# A helical minibinder against Mitotic-spindle organizing protein 1

The binder covered a mostly helical surface of Mitotic-spindle organizing protein 1 from Tremellales. On one side lay a helix with an acidic stretch followed by a cluster of leucines. Beyond a short loop, further helices presented hydrophobic side chains bordered by charged ones. All structures and outcomes described here were computed, and none came from a binding experiment.

Target sequence: MAPTGDEARLQSARETIDALYDLSQLLQTGLDKQTLSICTGMIEAGTNPETLAEVIKELRSQNEASKRRT

Starting binder sequence: PSREERIERIIERIKEIFEKAIPKVKRRLEREFGSPEEQERLLKALEEKAERLFDRIERRLRRVLSTAGPGKFRLVESTIRFLERVDDELN

Co-folded model of the target and the binder:
Amino acid sequence: MAPTGDEARLQSARETIDALYDLSQLLQTGLDKQTLSICTGMIEAGTNPETLAEVIKELRSQNEASKRRT
Amino acid sequence: PSREERIERIIERIKEIFEKAIPKVKRRLEREFGSPEEQERLLKALEEKAERLFDRIERRLRRVLSTAGPGKFRLVESTIRFLERVDDELN
């Protein structure tokens, strides 16, 4: 069945995320696809991408510190 | 800039990211694996995989951006900046 306009838009959105996820994997960012999808949604809504990256890196730092606690 | 020029800039930026990533991965392999022969084999395999991954990214982005509005261009460009900044070891 040929895609309709709505189906084409959904397929385009999925393809966009798939491409960005491929790049994320190459860069070894550690983001799973669901997290990346959430991040792209926040960027689309106006979140500054550099600020979001600093939040992600801070959360990783806190997680690493928590793992090392007794 | 035209749609085609904007697409080419995005692809070229991604290519630049790939090219900068390879030397950093090579340095990690040198620290984590002992023999030069094993390091060279793993690097070659990584480079081949990276080339295939880049080709897939390029095809996907060209497809989606050929009919995209300005908002999708901004989203892709911004997400690339985000991914570059998340990766501590490539900064």

The 91-residue binder met this surface with three helices. Helix 1 lay by the leucine cluster, helix 2 followed the acidic stretch, and helix 3 crossed the hydrophobic face. Each round applied one or more edits to the running best, initially the starting design, and compared the variant with it.

## The hydrophobic center

Round 1 introduced L83K on helix 3, where the binder's leucine rested against target Leu23 and Ser24. The variant ranked far worse. It could not be placed reliably on the target, so the lysine's contacts were unknown. A likely cause was the cost of putting a charge in hydrophobic surroundings, where it would lose water without gaining a partner.

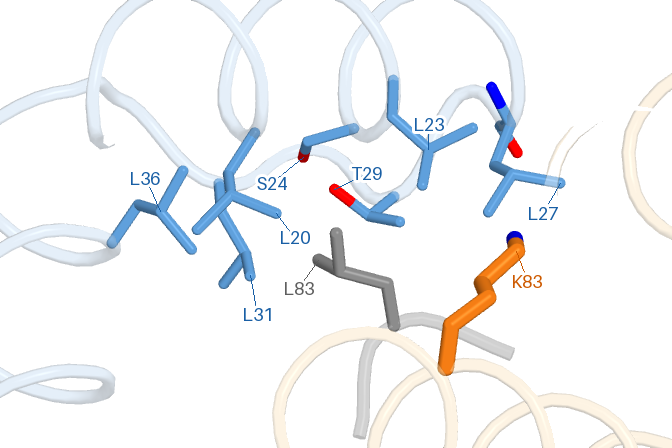
L83K laid onto the earlier design's pose, with the old side chain in gray, the new one in orange, and target residues including Leu23, Ser24 and Leu27 in blue. These views use one predicted model apiece and draw its polar contacts as dashes; the description keeps to bonds found in a majority of the models.

In round 2, L83R replaced the same leucine beside target Leu23 and Ser24. This design also ranked far worse, and again no dependable binding arrangement emerged. Arginine reaches farther than lysine and spreads its charge more widely, yet the two fared alike, suggesting that the site had little tolerance for a long, positive side chain.

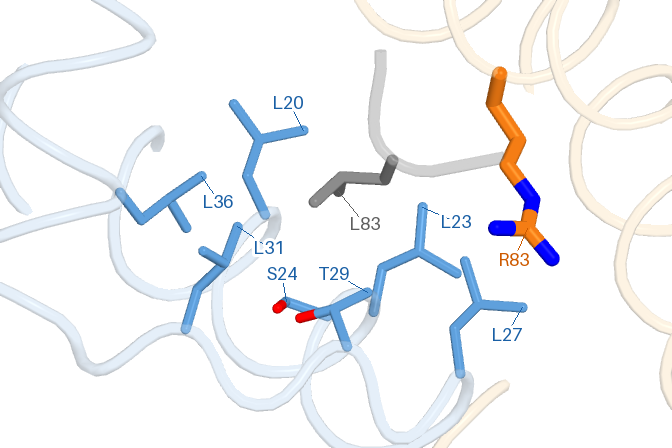
L83R laid onto the earlier design's pose, near target Leu20, Leu23, Ser24 and Leu27.

Round 3 combined I57H, T79I and I80E. Binder Ile57 had contacted target Asp22 and Leu23, Thr79 had met target Leu20 and Thr40, and Ile80 had only grazed target Leu20 and Leu23. Together the edits ranked far worse, leaving the binder's placement uncertain. Polar or charged replacements for two isoleucines near target Leu23 may have disrupted the hydrophobic center, although no single edit could be blamed.

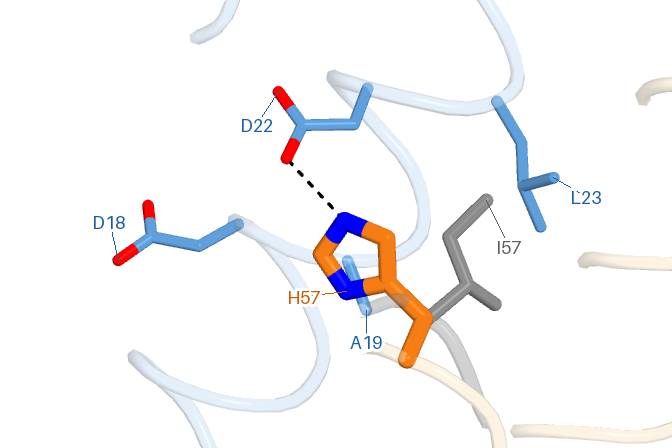
I57H beside target Asp18, Ala19, Asp22 and Leu23.

## The acidic margins

Round 4 shortened a helix 3 side chain with L75V. The leucine had reached target Thr40, Ile43 and Glu44. The ranking stayed about the same, and the edit was not kept. Valine touched only Glu44 of the three, which suggested that the other two contacts contributed little.

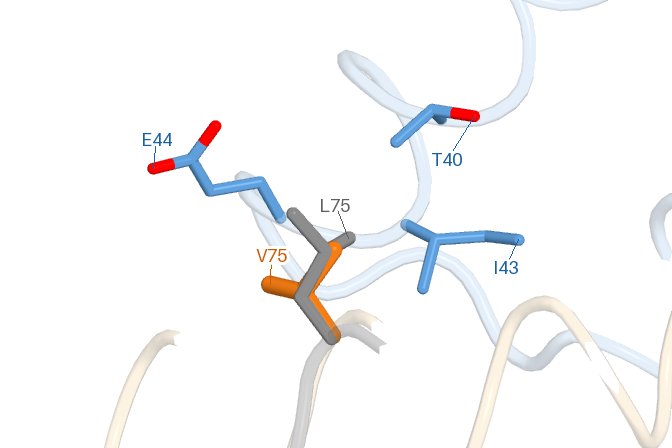
L75V with target Thr40, Ile43 and Glu44.

R63Y, in round 5, replaced a helix 2 arginine that formed a salt bridge with target Glu15. It ranked about level with the running best, which stayed in place. Tyrosine lay against Glu15 without pairing charges. Elsewhere, binder Arg85 came close to the like charge of target Lys57, and binder Leu75 lost touch with target Thr40. The bridge appeared dispensable, as ion pairs exposed to water often are.

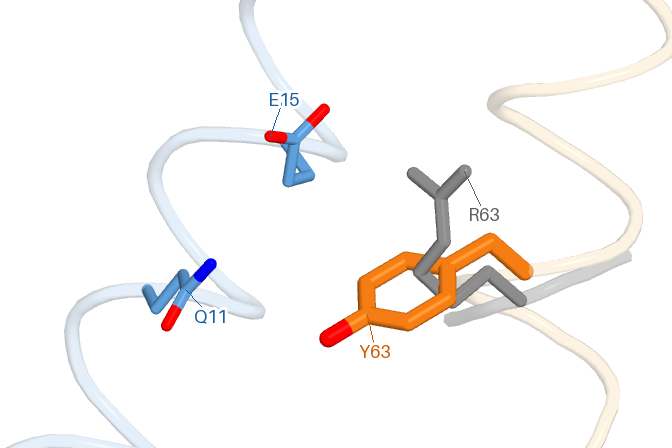
R63Y near target Gln11 and Glu15.

Round 6 brought together R60K, D87N and D88E. Binder Arg60 had lain along target Glu15, Asp18 and Ala19, forming salt bridges with Glu15 and Asp22. Binder Asp87 had touched target Leu27, while Asp88 had no consistent partner. The combination ranked about the same and was set aside. Lysine lost target Glu15 but retained Asp18, Ala19 and the Asp22 bridge. Asn87 only brushed target Leu27 and Thr29, and Glu88 remained unengaged. Preserving the positive charge at position 60 may have limited the disturbance.

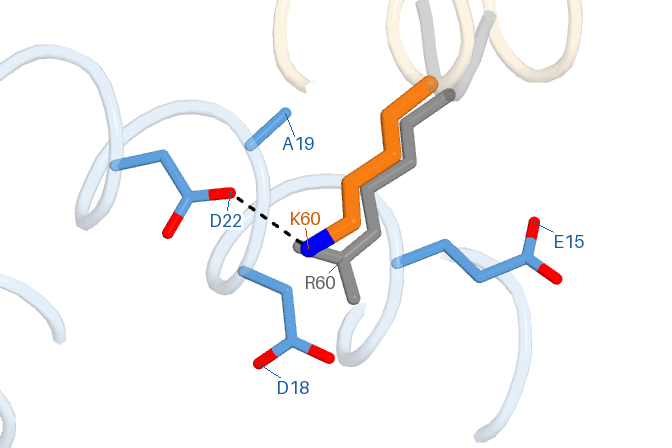
R60K opposite target Glu15, Asp18, Ala19 and Asp22.

## The face beneath helix 3

Round 7 tested V86M, at a valine that sat against target Thr29, Ala53 and Ile56. The variant ranked better and became the running best. Methionine kept those neighbors and also reached target Leu31, probably because its longer, flexible chain could extend farther into the hydrophobic surface. Binder Ala21 additionally met target Leu26, and binder Arg85 met target Glu54, so a small shift in seating may have contributed.

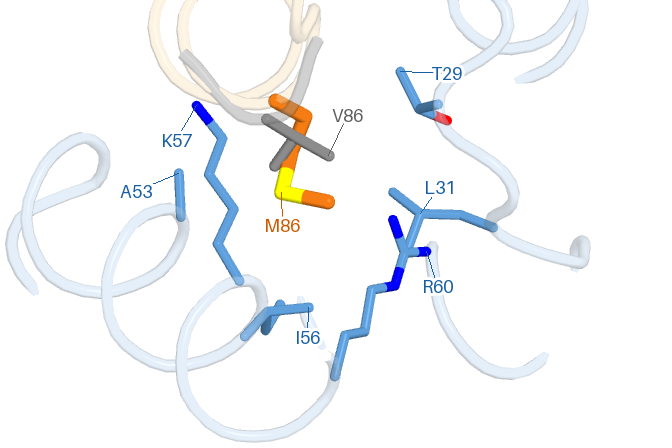
V86M among target Thr29, Leu31, Ala53 and Ile56.

In round 8, T79F put an aromatic ring in place of the threonine adjoining target Leu20 and Thr40. The result ranked worse. Phenylalanine retained both contacts and added target Leu36, Cys39 and Ile43, while binder Leu83 gained target Leu27 and binder Ala21 lost target Leu26. The wider contact did not explain the decline. One possibility was that the ring crowded a space suited to a smaller residue.

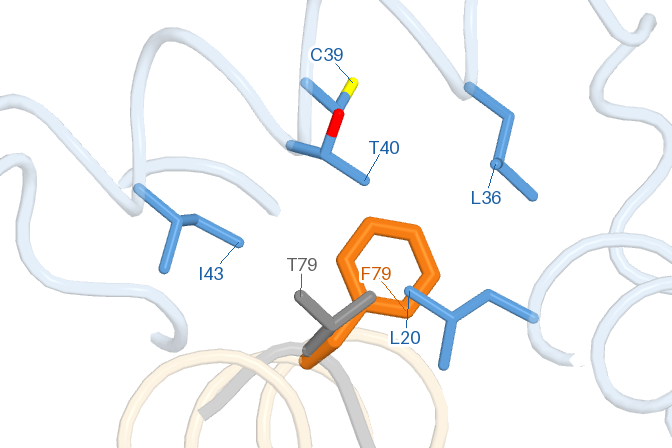
T79F with target Leu20, Leu36, Cys39, Thr40 and Ile43.

Round 9 made the edit R85A. The arginine had contacted target Glu50, Ala53 and Glu54, with a salt bridge to Glu54 and a backbone hydrogen bond to target Lys57. There was no appreciable change in rank, and arginine was retained. Alanine preserved the Glu50 contact and the backbone bond, implying that the long side chain and its ion pair offered little net benefit.

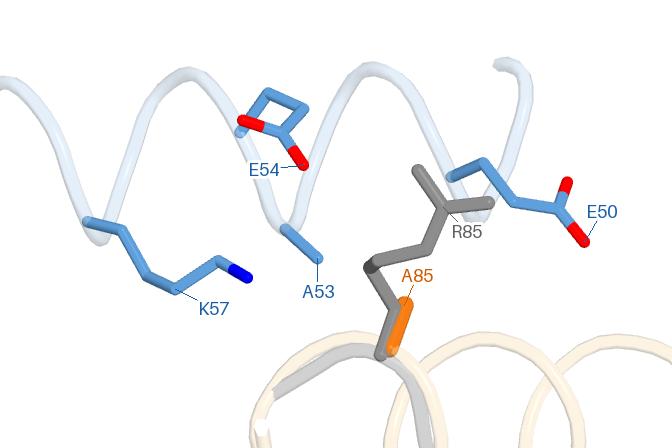
R85A beside target Glu50, Ala53, Glu54 and Lys57.

S78L followed in round 10, enlarging a serine that touched target Pro49. It ranked on a par with the running best and was not adopted. Leucine reached target Ile43 as well as Pro49. The site seemed to have room for a larger hydrophobic group without rewarding it.

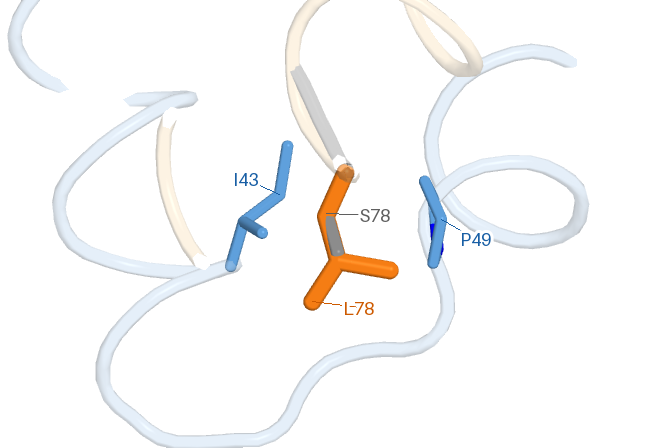
S78L next to target Ile43 and Pro49.

## The acidic stretch and the end of helix 3

Round 11 applied R60W. In the running best, binder Arg60 rested on target Asp18 and Ala19 and paired with target Asp22. The tryptophan variant ranked far worse. Its ring touched target Thr16 and Ala19, and the salt bridge was gone. Binder Ala21, Leu61 and Val64 also parted from target Leu26, Ala19 and Glu15, respectively. Loss of the charge, compounded by a bulky ring disturbing nearby packing, was a plausible explanation.

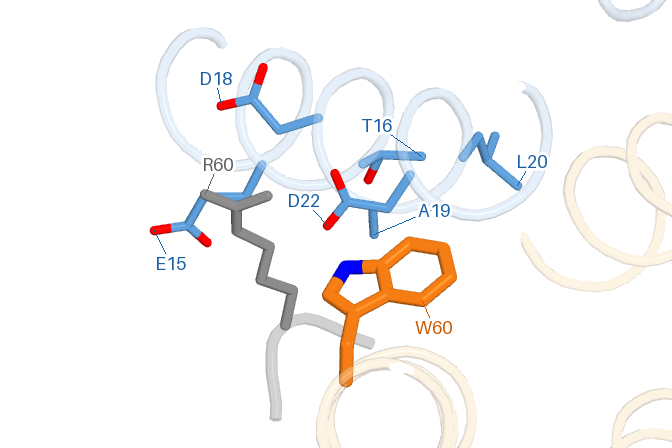
R60W with target Glu15, Thr16, Asp18, Ala19 and Asp22.

Round 12 combined L46F, M86V and E89L. Neither Leu46 nor Glu89 of the binder had engaged the target consistently, whereas Met86, here returned to valine, had touched target Thr29, Leu31, Ala53 and Ile56. This design ranked better, and all three edits were carried forward.

Phe46 met target Leu26, Leu89 lay against target Ala53, Glu54 and Lys57, and Val86 kept only target Thr29 and Ala53. Binder Leu90 gained target Lys57 and Arg60, and binder Lys72 settled against target Thr16. Meanwhile, binder Ala21 lost target Leu26, and binder Arg85 lost its packing with target Glu54 and its backbone bond to target Lys57. Leucines can cover the nonpolar stems of charged side chains, so extending the interface at the end of helix 3 may have helped, as may the new ring. The contributions were not separated, and the round did not show valine to be preferable to methionine.

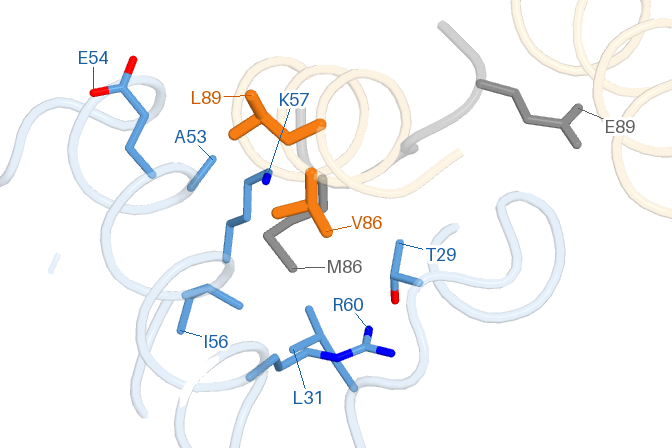
M86V and E89L facing target Thr29, Leu31, Ala53, Glu54, Ile56 and Lys57.

In round 13, R60Y replaced the binder arginine that now touched target Glu15, Asp18 and Ala19 and still bridged to Asp22. The variant ranked worse. Tyrosine held on to Asp18 and Ala19 but lost Glu15 and the bridge, and binder Val64 lost target Thr16. Both aromatic replacements had thus removed an ion pair that lysine preserved, pointing to a preference for positive charge. Tyrosine's smaller ring might explain why it cost less than tryptophan.

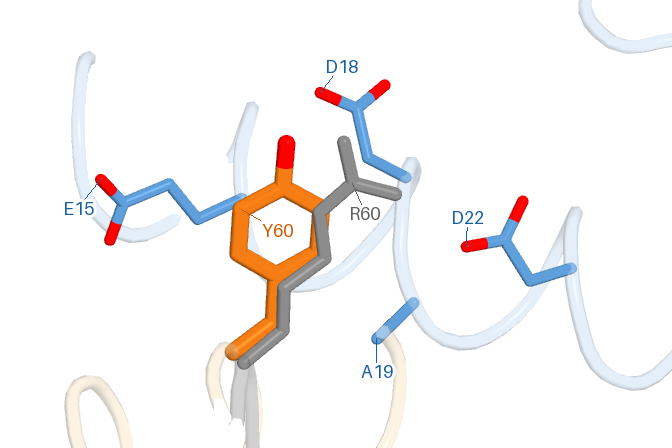
R60Y alongside target Glu15, Asp18, Ala19 and Asp22.

Round 14 trimmed binder Arg63, a salt bridge partner of target Glu15, with R63A. The two designs ranked about equally, so the running best stood. Alanine made no lasting contact with the target. Together with R63Y, this suggested that position 63 mattered much less than position 60, only one helical turn away.

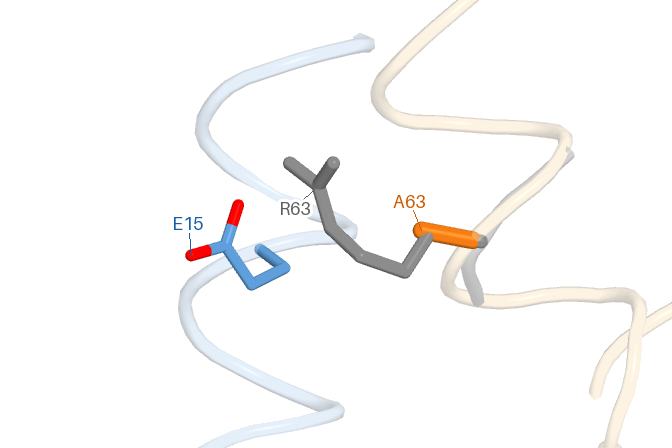
R63A across from target Glu15.

R85Y was the edit in round 15. By then the arginine lay against target Glu50 and Ala53 and paired with target Glu54. The ranking was essentially unchanged, and the edit was dropped. Tyrosine contacted only Glu50, supporting the inference from R85A that this salt bridge was optional.

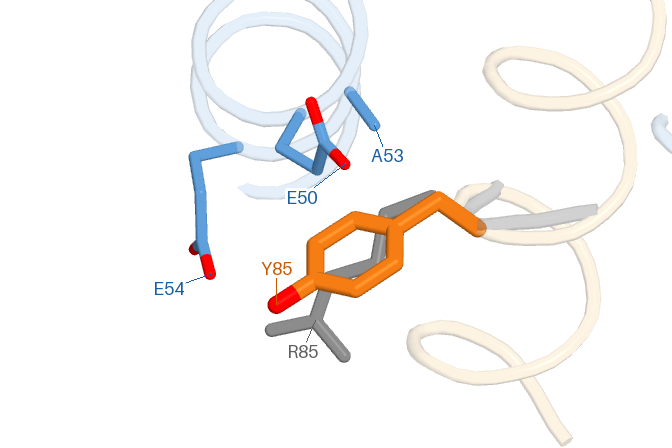
R85Y near target Glu50, Ala53 and Glu54.

## The leucine cluster and adjoining loop

Round 16 introduced F18K on helix 1. The phenylalanine had touched target Leu23 and Leu26 in the starting design, but only Leu26 in the running best. With lysine the design ranked better, and it became the running best. Lysine also lay against Leu26, presumably through its methylene groups, so the contacts did not account for the gain. A charged tip may have suited a partly exposed position better than a ring, particularly near an acidic helix.

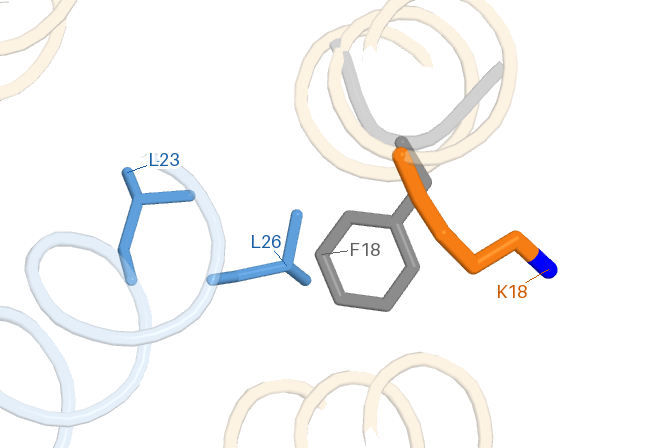
F18K beside target Leu23 and Leu26.

Round 17 joined A21K, E47K and K49R. Binder Ala21 had made only glancing contact with target Leu26, and Glu47 and Lys49 had no regular target partners. The trio ranked about the same and was not carried forward. Lys21 contacted target Leu26, Leu27 and Gln28 and formed a hydrogen bond with the Leu27 backbone, while Arg49 formed one with target Gln25. Binder Ala50 gained target Leu26, but binder Arg63 and Arg85 lost packing against target Glu15 and Glu50, respectively. The new hydrogen bonds may have done little more than replace bonds to water.

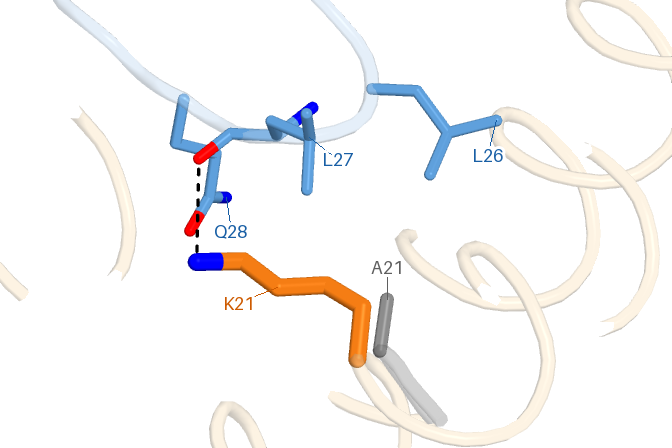
A21K with target Leu26, Leu27 and Gln28.

## The interface as a whole

The overall best was the design from round 16, which ranked far better than the start and had a confidently predicted interface. It differed by F18K, L46F and E89L, with position 86 back at valine. In its modelled complex, binder Phe46 lay against target Gln28.

Final binder sequence: PSREERIERIIERIKEIKEKAIPKVKRRLEREFGSPEEQERLLKAFEEKAERLFDRIERRLRRVLSTAGPGKFRLVESTIRFLERVDDLLN

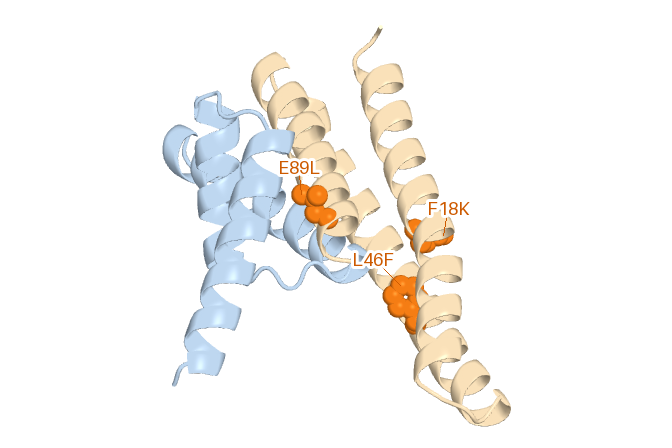
The whole final complex, with the target in pale blue, the binder in pale orange, and side chains that differ from the start as orange spheres.

The predictions favored a hydrophobic center, with binder Leu83 against target Leu23, supported by Ile57 and Ile80, and a small residue such as threonine at position 79. Binder Ile14, Ile17 and the broadly contacting Phe82 also covered hydrophobic surface, though they were never edited. On helix 2, the preference was for a flexible, positive side chain at position 60, paired with target Asp22.

At binder position 86, methionine was favored as a single edit, while valine served in the best design alongside Phe46 and Leu89. Lysine was preferred to phenylalanine at position 18, and positions 63, 75, 78 and 85 tolerated the replacements tried. For predicted binding, the things to avoid were positive charge at position 83, aromatic rings at positions 60 and 79, and possibly polar replacements for the isoleucines at 57 and 80.